Biochemist: A histidine on a helix of peptide deformylase sits at the site this nanobody is modelled to occupy, among hydrophobic side chains and several loops.

The target sequence is: MAILNILEFPDPRLRTIAKPVEVVDDAVRQLIDDMFETMYEAPGIGLAATQVNVHKRIVVMDLSEDKSEPRVFINPEFEPLTEDMDQYQEGCLSVPGFYENVDRPQKVRIKALDRDGNPFEEVAEGLLAVCIQHECDHLNGKLFVDYLSTLKRDRIRKKLEKQHRQQA

The starting nanobody is: QVQLQESGGGLVQAGGSLRLSCAASGYIDSIVTTAWYRQAPGKEREFVAAIYRDGSIKYADSVKGRFTISRDNAKNTVYLQMNSLKPEDTAVYYCAALAIIGLQWLDYWGQGTQVTVSS

The two are predicted to dock like this:
């Protein structure tokens, strides 16, 4: 298994719209394994393939502390089940060191394929609902900073650009 | 952010008892697990006990039956009651919290409290 490079805002490759997975084969499963290893090492609770510069509609997630509940969402879609919104302080492996409040529907229905390509549905609330909406945004080239004011997003962009120059 | 402050350490004779406290402040609702670790001089830090958000508890084999971890949610404090202390329990005891903040796991550590068990 390999640790993949996580793209960081404002890298324009984060704005790429991912394409559906047509066949869930061994190559897709190897990518999923690499994404889990990358997510666990970071460490994050979710990761979208766009964040590792792979333009496939794949999300991995594990909300457990002990790596015991790996979840795979291939070609995920969700629909809000309520107009009620919850506020959560989001962060992102692609926006390191920044945390901001984002409002999202508190309950969603998820439809996706699992690791074996089998379709499934799930009603999500709480952290799962936040995480799946956050990760699906990545597949559409959207970041949590896009919900912030232009002034706040620009401050984040400038700080990360400065950090990247100092690391180069 | 989560901040942890340990207290209750000290010098005690073998067979005695101490109660350690770990007070948490900041984003305490994000804490999933609170645990005690200890480190004796020249040794690696080792797990002692943990209490999870769902109330489940784990102990290291070396302390089972002698130590009890508990939580007071009103005070945001986790306790370690240490009974039947042995010289081998001598160590700096650290409180640690594992939290989910910003869709990421973050570890927080206290500064530690010294426990010394004389023979």
């Amino acid at each position: 298994m390999a640790i993949l490079n996580i793209l960081e805002f404002p890298d324009p490759r984060l704005r790429t719209i991912a394409k559906p997975v047509e066949v869930v084969d061994d190559a897709v499963r190897q990518l999923i394994d690499d994404m889990f290893e990358t997510m666990y090492e970071a460490p994050g609770i979710g990761l979208a393939a766009t964040q590792v510069n792979v333009h496939k509609r794949i999300v991995v997630m594990d909300l457990s502390e002990d790596k015991s509940e790996p979840r795979v969402f291939i070609n995920p879609e969700f629909e809000p089940l309520t107009e009620d919104m919850d506020q959560y302080q989001e962060g992102c492996l692609s926006v390191p060191g920044f945390y901001e409040n984002v409002d999202r529907p508190q309950k969603v229905r998820i439809k996706a394929l699992d690791r074996d390509g089998n379709p499934f549905e799930e009603v999500a609330e709480g952290l799962l609902a936040v995480c799946i909406q956050h990760e699906c945004d990545h597949l559409n080239g959207k970041l949590f900073v896009d919900y912030l004011s232009t002034l706040k997003r620009d401050r984040i962009r400038k700080k990360l650009e400065k950090q990247h120059r100092q690391q180069a | 952010q989560v901040q942890l402050q340990e207290s209750g350490g000290g010098l005690v004779q073998a067979g005695g008892s101490l109660r350690l406290s770990c007070a948490a402040s900041g984003y305490i609702d994000s804490i999933v697990t609170t645990a005690w670790y200890r480190q004796a001089p020249g040794k690696e830090r080792e797990f002692v006990a943990a209490i999870y958000r769902d109330g489940s508890i784990k102990y290291a084999d070396s302390v089972k039956g002698r130590f009890t971890i508990s939580r007071d949610n009103a005070k945001n404090t986790v306790y370690l009651q240490m009974n039947s202390l042995k010289p081998e329990d001598t160590a700096v005891y650290y409180c640690a919290a594992l939290a989910i903040i910003g869709l990421q796991w973050l570890d927080y550590w206290g500064q530690g409290t010294q426990v010394t068990v004389s023979s």

How do they meet?

Structural biologist: All structures and binding effects here are predictions, so experiments might show something different. Numbering runs sequentially along each chain, without an antibody scheme. In the binder's CDR3, L103 lies against target I45, Y88 and that histidine, H134. The backbones of binder G102 and L103 hydrogen-bond to those of target G91 and I45, respectively, while all three CDRs reach target E65. Each round is compared with the best design so far, the baseline.

Biochemist: What does W105E+L106I do in the first round?

Structural biologist: It is disfavored by the calculation. In CDR3, W105 rests against target I45, L63, S64 and E65, while L106 only grazes target Y99. The variant cannot be placed reliably. A glutamate near target E65 might be repelled, but the two edits cannot be separated.

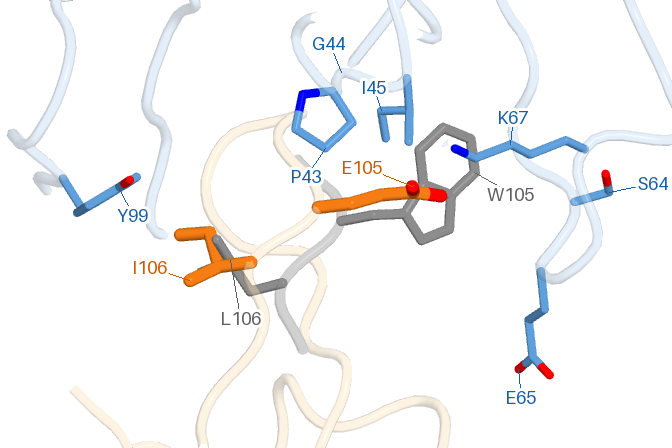
W105E+L106I is shown with old side chains in gray, new ones in orange, and target residues including I45, E65 and Y99 in blue. Each close-up shows one of several predicted models, with close polar atoms joined by dashes; a bond that most other predictions lack is treated as absent in the text.

Biochemist: How about T33H+Q104Y?

Structural biologist: Predicted affinity is lower. T33 in CDR1 hydrogen-bonds to target E65, and Q104 in CDR3 leans on target L93. Both replacements are bulkier and may fit poorly, though there is no dependable structure to show whether either does.

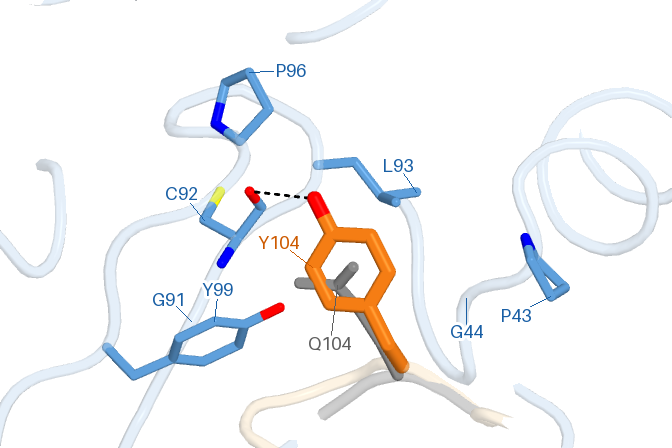
Q104Y is shown near target C92, L93 and Y99.

Biochemist: And D54S+L106H?

Structural biologist: That is a predicted gain, and both edits enter the baseline. Position 54 in CDR2 has no consistent target contact before or after, and H106 brushes target Y99 just as leucine does. Binder Y27 also stops packing against target Q89. These contacts do not explain the gain.

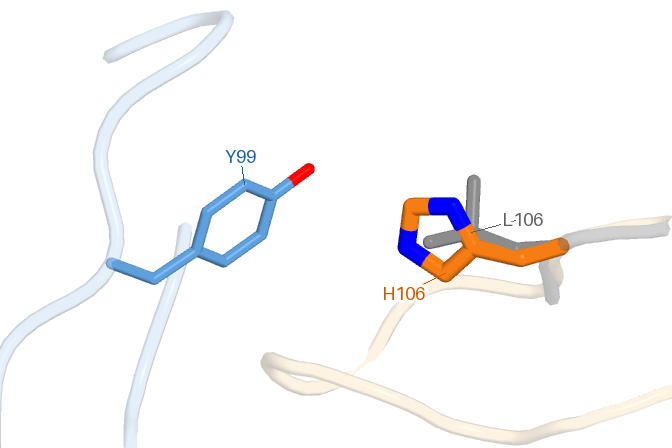
L106H is shown beside target Y99.

Biochemist: What happens with L103T?

Structural biologist: It brings a large predicted loss. The leucine fits among target I45, Y88 and H134, and the threonine variant has no trustworthy placement. A shorter, more polar side chain probably leaves that pocket underfilled.

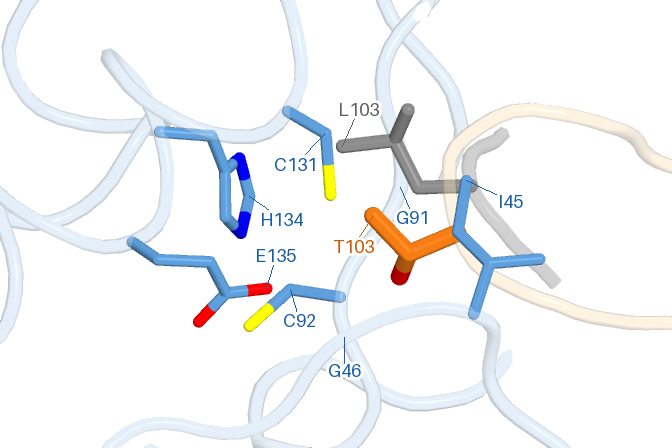
L103T is laid onto the earlier design's pose, near target I45, G91 and H134.

Biochemist: What about its neighbor, with G102P?

Structural biologist: Predicted affinity is far lower. The glycine pairs with the backbone of target G91, while the variant's binding geometry is uncertain. Proline lacks an amide hydrogen and restricts the backbone, either of which could disrupt that pairing.

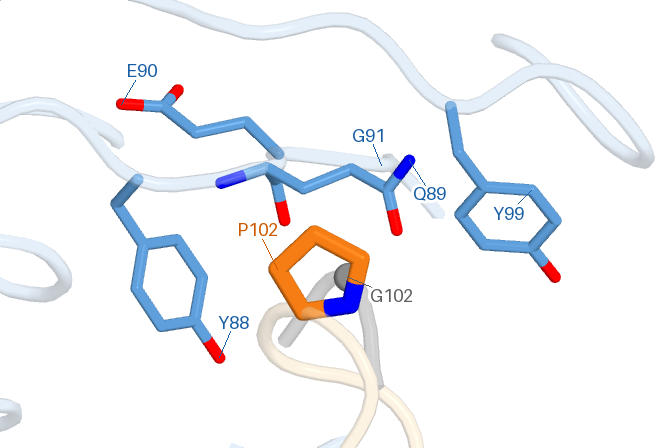
G102P is overlaid on the earlier design's pose, with target Y88, Q89 and G91.

Biochemist: How does L103E fare?

Structural biologist: It is strongly disfavored by the calculation. No reliable arrangement emerges to replace leucine's contacts with target I45, Y88 and H134. Burying a carboxylate where a hydrocarbon sits would probably carry a heavy cost in lost hydration.

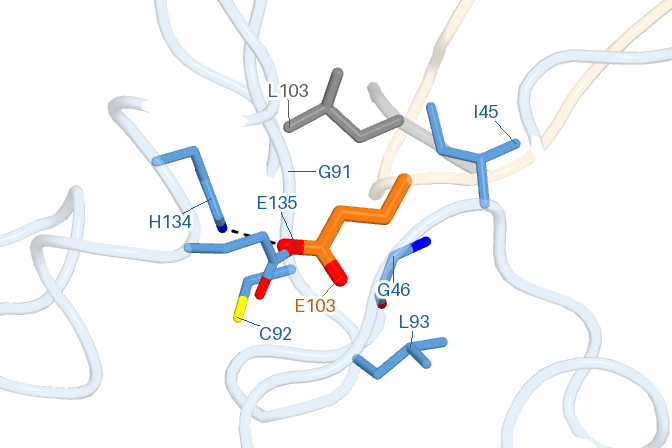
L103E is shown among target I45, H134 and E135.

Biochemist: What comes of I101V+G102F?

Structural biologist: The pair gives a predicted loss. Binder position 101 stays marginal, trading faint contact with target Q89 and Y99 for faint contact with Y88. F102 keeps the backbone bond to target G91 and adds packing against Q89 and Y99. Other contacts appear too, but binder W105 loses a backbone bond it makes with target P43 in the baseline, and binder L98 leaves target E65. The loop may be shifting to make room, though neither edit can take the blame alone.

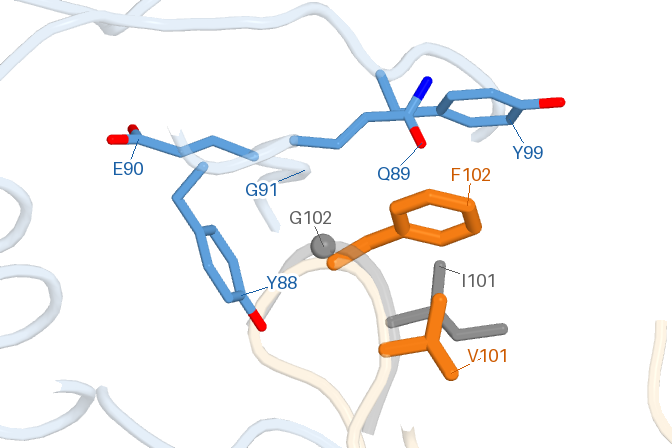
I101V+G102F is shown with target Y88, Q89, G91 and Y99.

Biochemist: And W105N?

Structural biologist: Predicted affinity is about unchanged, so the baseline keeps tryptophan. Asparagine gives up packing against target I45, S64 and E65 but retains the P43 contacts, touches K67 and hydrogen-bonds to the G44 backbone. Binder T33 and S54 gain bonds to target E65 as binder L98 loses contact with it. Polar interactions seem able to compensate for the missing ring.

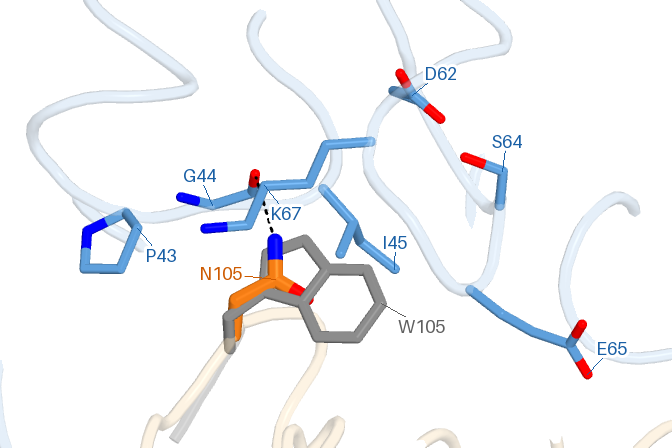
W105N is shown with target P43, G44, E65 and K67.

Biochemist: What does I101M+L103N do?

Structural biologist: It produces a large predicted loss. I101 only skims target Q89 and Y99, whereas L103 occupies the pocket, and the variant cannot be positioned with confidence. The earlier single edits at 103 make asparagine the likelier cause, but methionine may contribute.

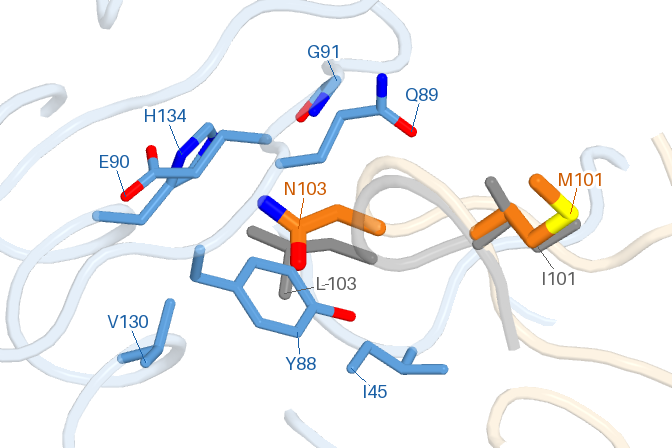
I101M+L103N is laid onto the earlier design's pose, near target I45, Y88, Q89 and H134.

Biochemist: How about W105R?

Structural biologist: It is favored by the calculation and joins the baseline. Like tryptophan, arginine bonds to the target P43 backbone and lies against P43 and I45. In place of packing against target S64 and E65, it contacts K67, hydrogen-bonds to the D62 and S64 backbones, and forms a salt bridge with D62. Its long stem and positive, hydrogen-donating tip plausibly suit this acidic loop.

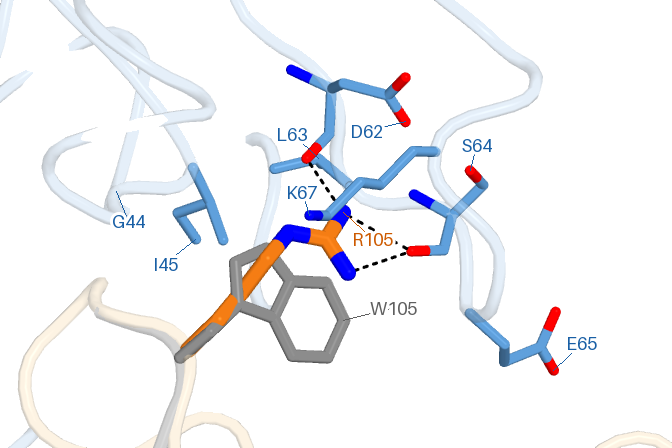
W105R is shown with target I45, D62, S64 and K67.

Biochemist: What happens with L98E?

Structural biologist: Predicted affinity is higher, and the edit is carried forward. In the baseline, this CDR3 leucine hardly reaches target E65. Glutamate instead forms a salt bridge with target K67, apparently putting an underused position to work on a positive charge in an otherwise acidic loop.

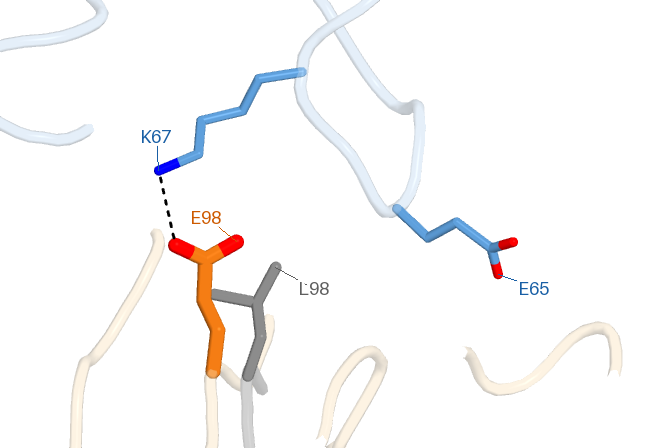
L98E is shown beside target E65 and K67.

Biochemist: And R105K?

Structural biologist: The calculation strongly disfavors it. Lysine retains the contacts with target P43, I45 and S64, but loses arginine's bond to the D62 backbone and its packing against K67. The salt bridge from binder E98 also disappears, as does the bond from binder T33 to the target E65 backbone. New contacts from binder Q104 and H106 evidently do not compensate. Since neutral tryptophan and asparagine are both workable earlier, fit within this network probably matters more than charge alone.

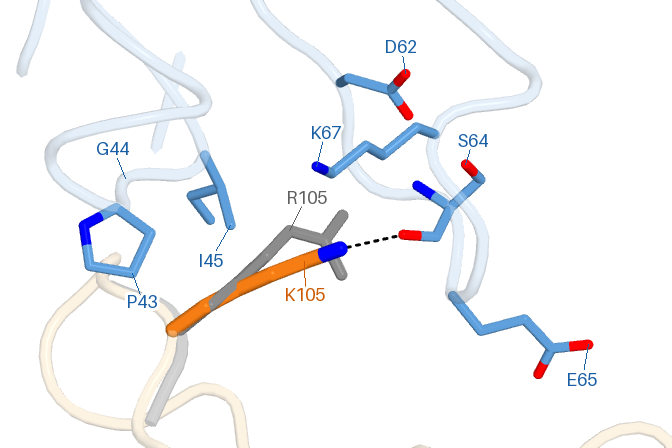
R105K is shown with target P43, D62, S64 and K67.

Biochemist: How does L103Y fare?

Structural biologist: Predicted affinity is much lower. The baseline leucine contacts target I45, Y88, V130 and H134. Tyrosine keeps the I45 backbone bond and most of that packing, loses Y88, and adds L127 and E90, including a hydrogen bond to E90. The contacts alone do not explain so large a drop. The ring may crowd the pocket, or its hydroxyl may be costly to bury.

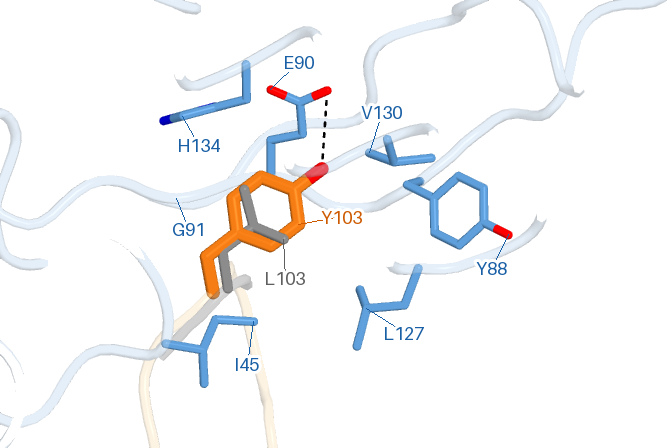
L103Y is shown among target I45, Y88, E90, V130 and H134.

Biochemist: What about E98L+Q104E?

Structural biologist: That round shows a large predicted loss. Restoring leucine exchanges the salt bridge to target K67 for packing against E65. E104 keeps glutamine's contact with target L93 and adds packing and a hydrogen bond to Y99, while binder S54 loses a bond to target E65. Undoing L98E probably contributes, but the effect of Q104E alone is unknown.

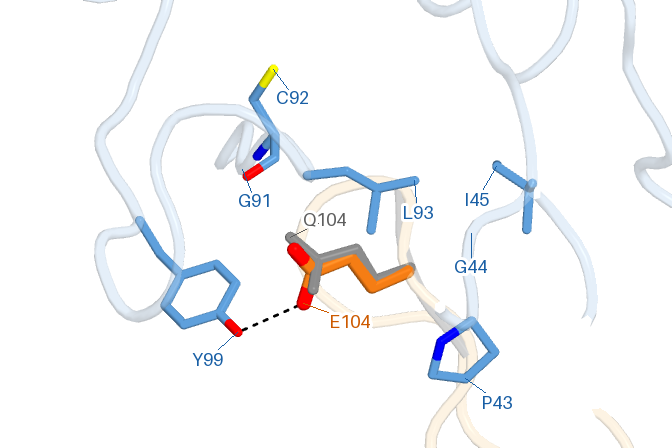
Q104E is shown near target L93 and Y99.

Biochemist: What does G102S do?

Structural biologist: It is disfavored by the calculation. Serine preserves glycine's bond to target G91, adds hydrogen bonds to Y88 and Q89, and rests against E90 and Y99. However, binder L103 trades its backbone bond with target I45 for new contacts with Y88 and E90, and binder Q104 leaves target L93. Even a small side chain here seems to pull the neighboring residues out of position.

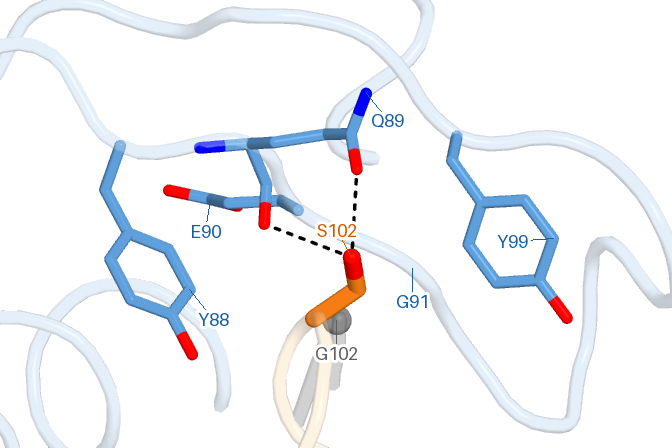
G102S is shown with target Y88, Q89, E90, G91 and Y99.

Biochemist: Which design ranks highest overall?

Structural biologist: The one carrying D54S+L98E+W105R+L106H. Its predicted affinity is far higher than that of the starting nanobody, and its interface is modelled with moderate confidence.

Its sequence is: QVQLQESGGGLVQAGGSLRLSCAASGYIDSIVTTAWYRQAPGKEREFVAAIYRSGSIKYADSVKGRFTISRDNAKNTVYLQMNSLKPEDTAVYYCAAEAIIGLQRHDYWGQGTQVTVSS

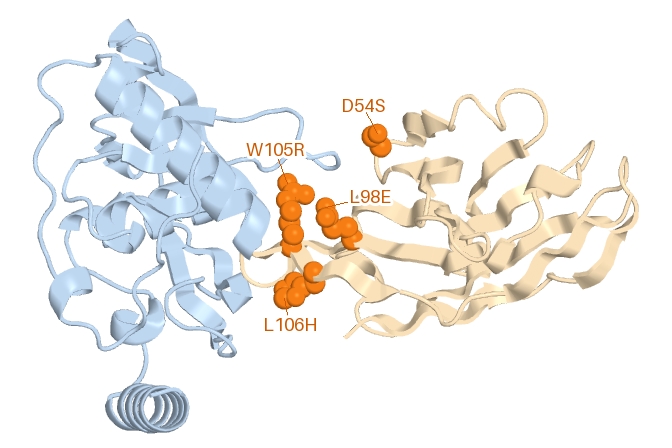
The whole final complex is shown with the target in pale blue, the binder in pale orange, and side chains that differ from the start as orange spheres.

Biochemist: So what does this target want from a binder?

Structural biologist: The predictions favor a CDR3 held by backbone bonds to target G91, I45 and P43. They prefer glycine at binder position 102 and leucine at 103, filling the pocket by target H134, with binder I100 and Q104 resting on target I45 and L93. At the target's charged loop, they favor binder R105 bonding to the D62 and S64 backbones, and binder E98 pairing with target K67. Binder V32, T33, Y52, S54 and K58 add contacts around target E65 and D66, though their individual value is unresolved.

The predictions argue against polar, charged or tyrosine replacements at 103, proline or added bulk at 102, and lysine as a stand-in for R105. Extra contacts bring no predicted benefit in the variants that give up one of those backbone bonds.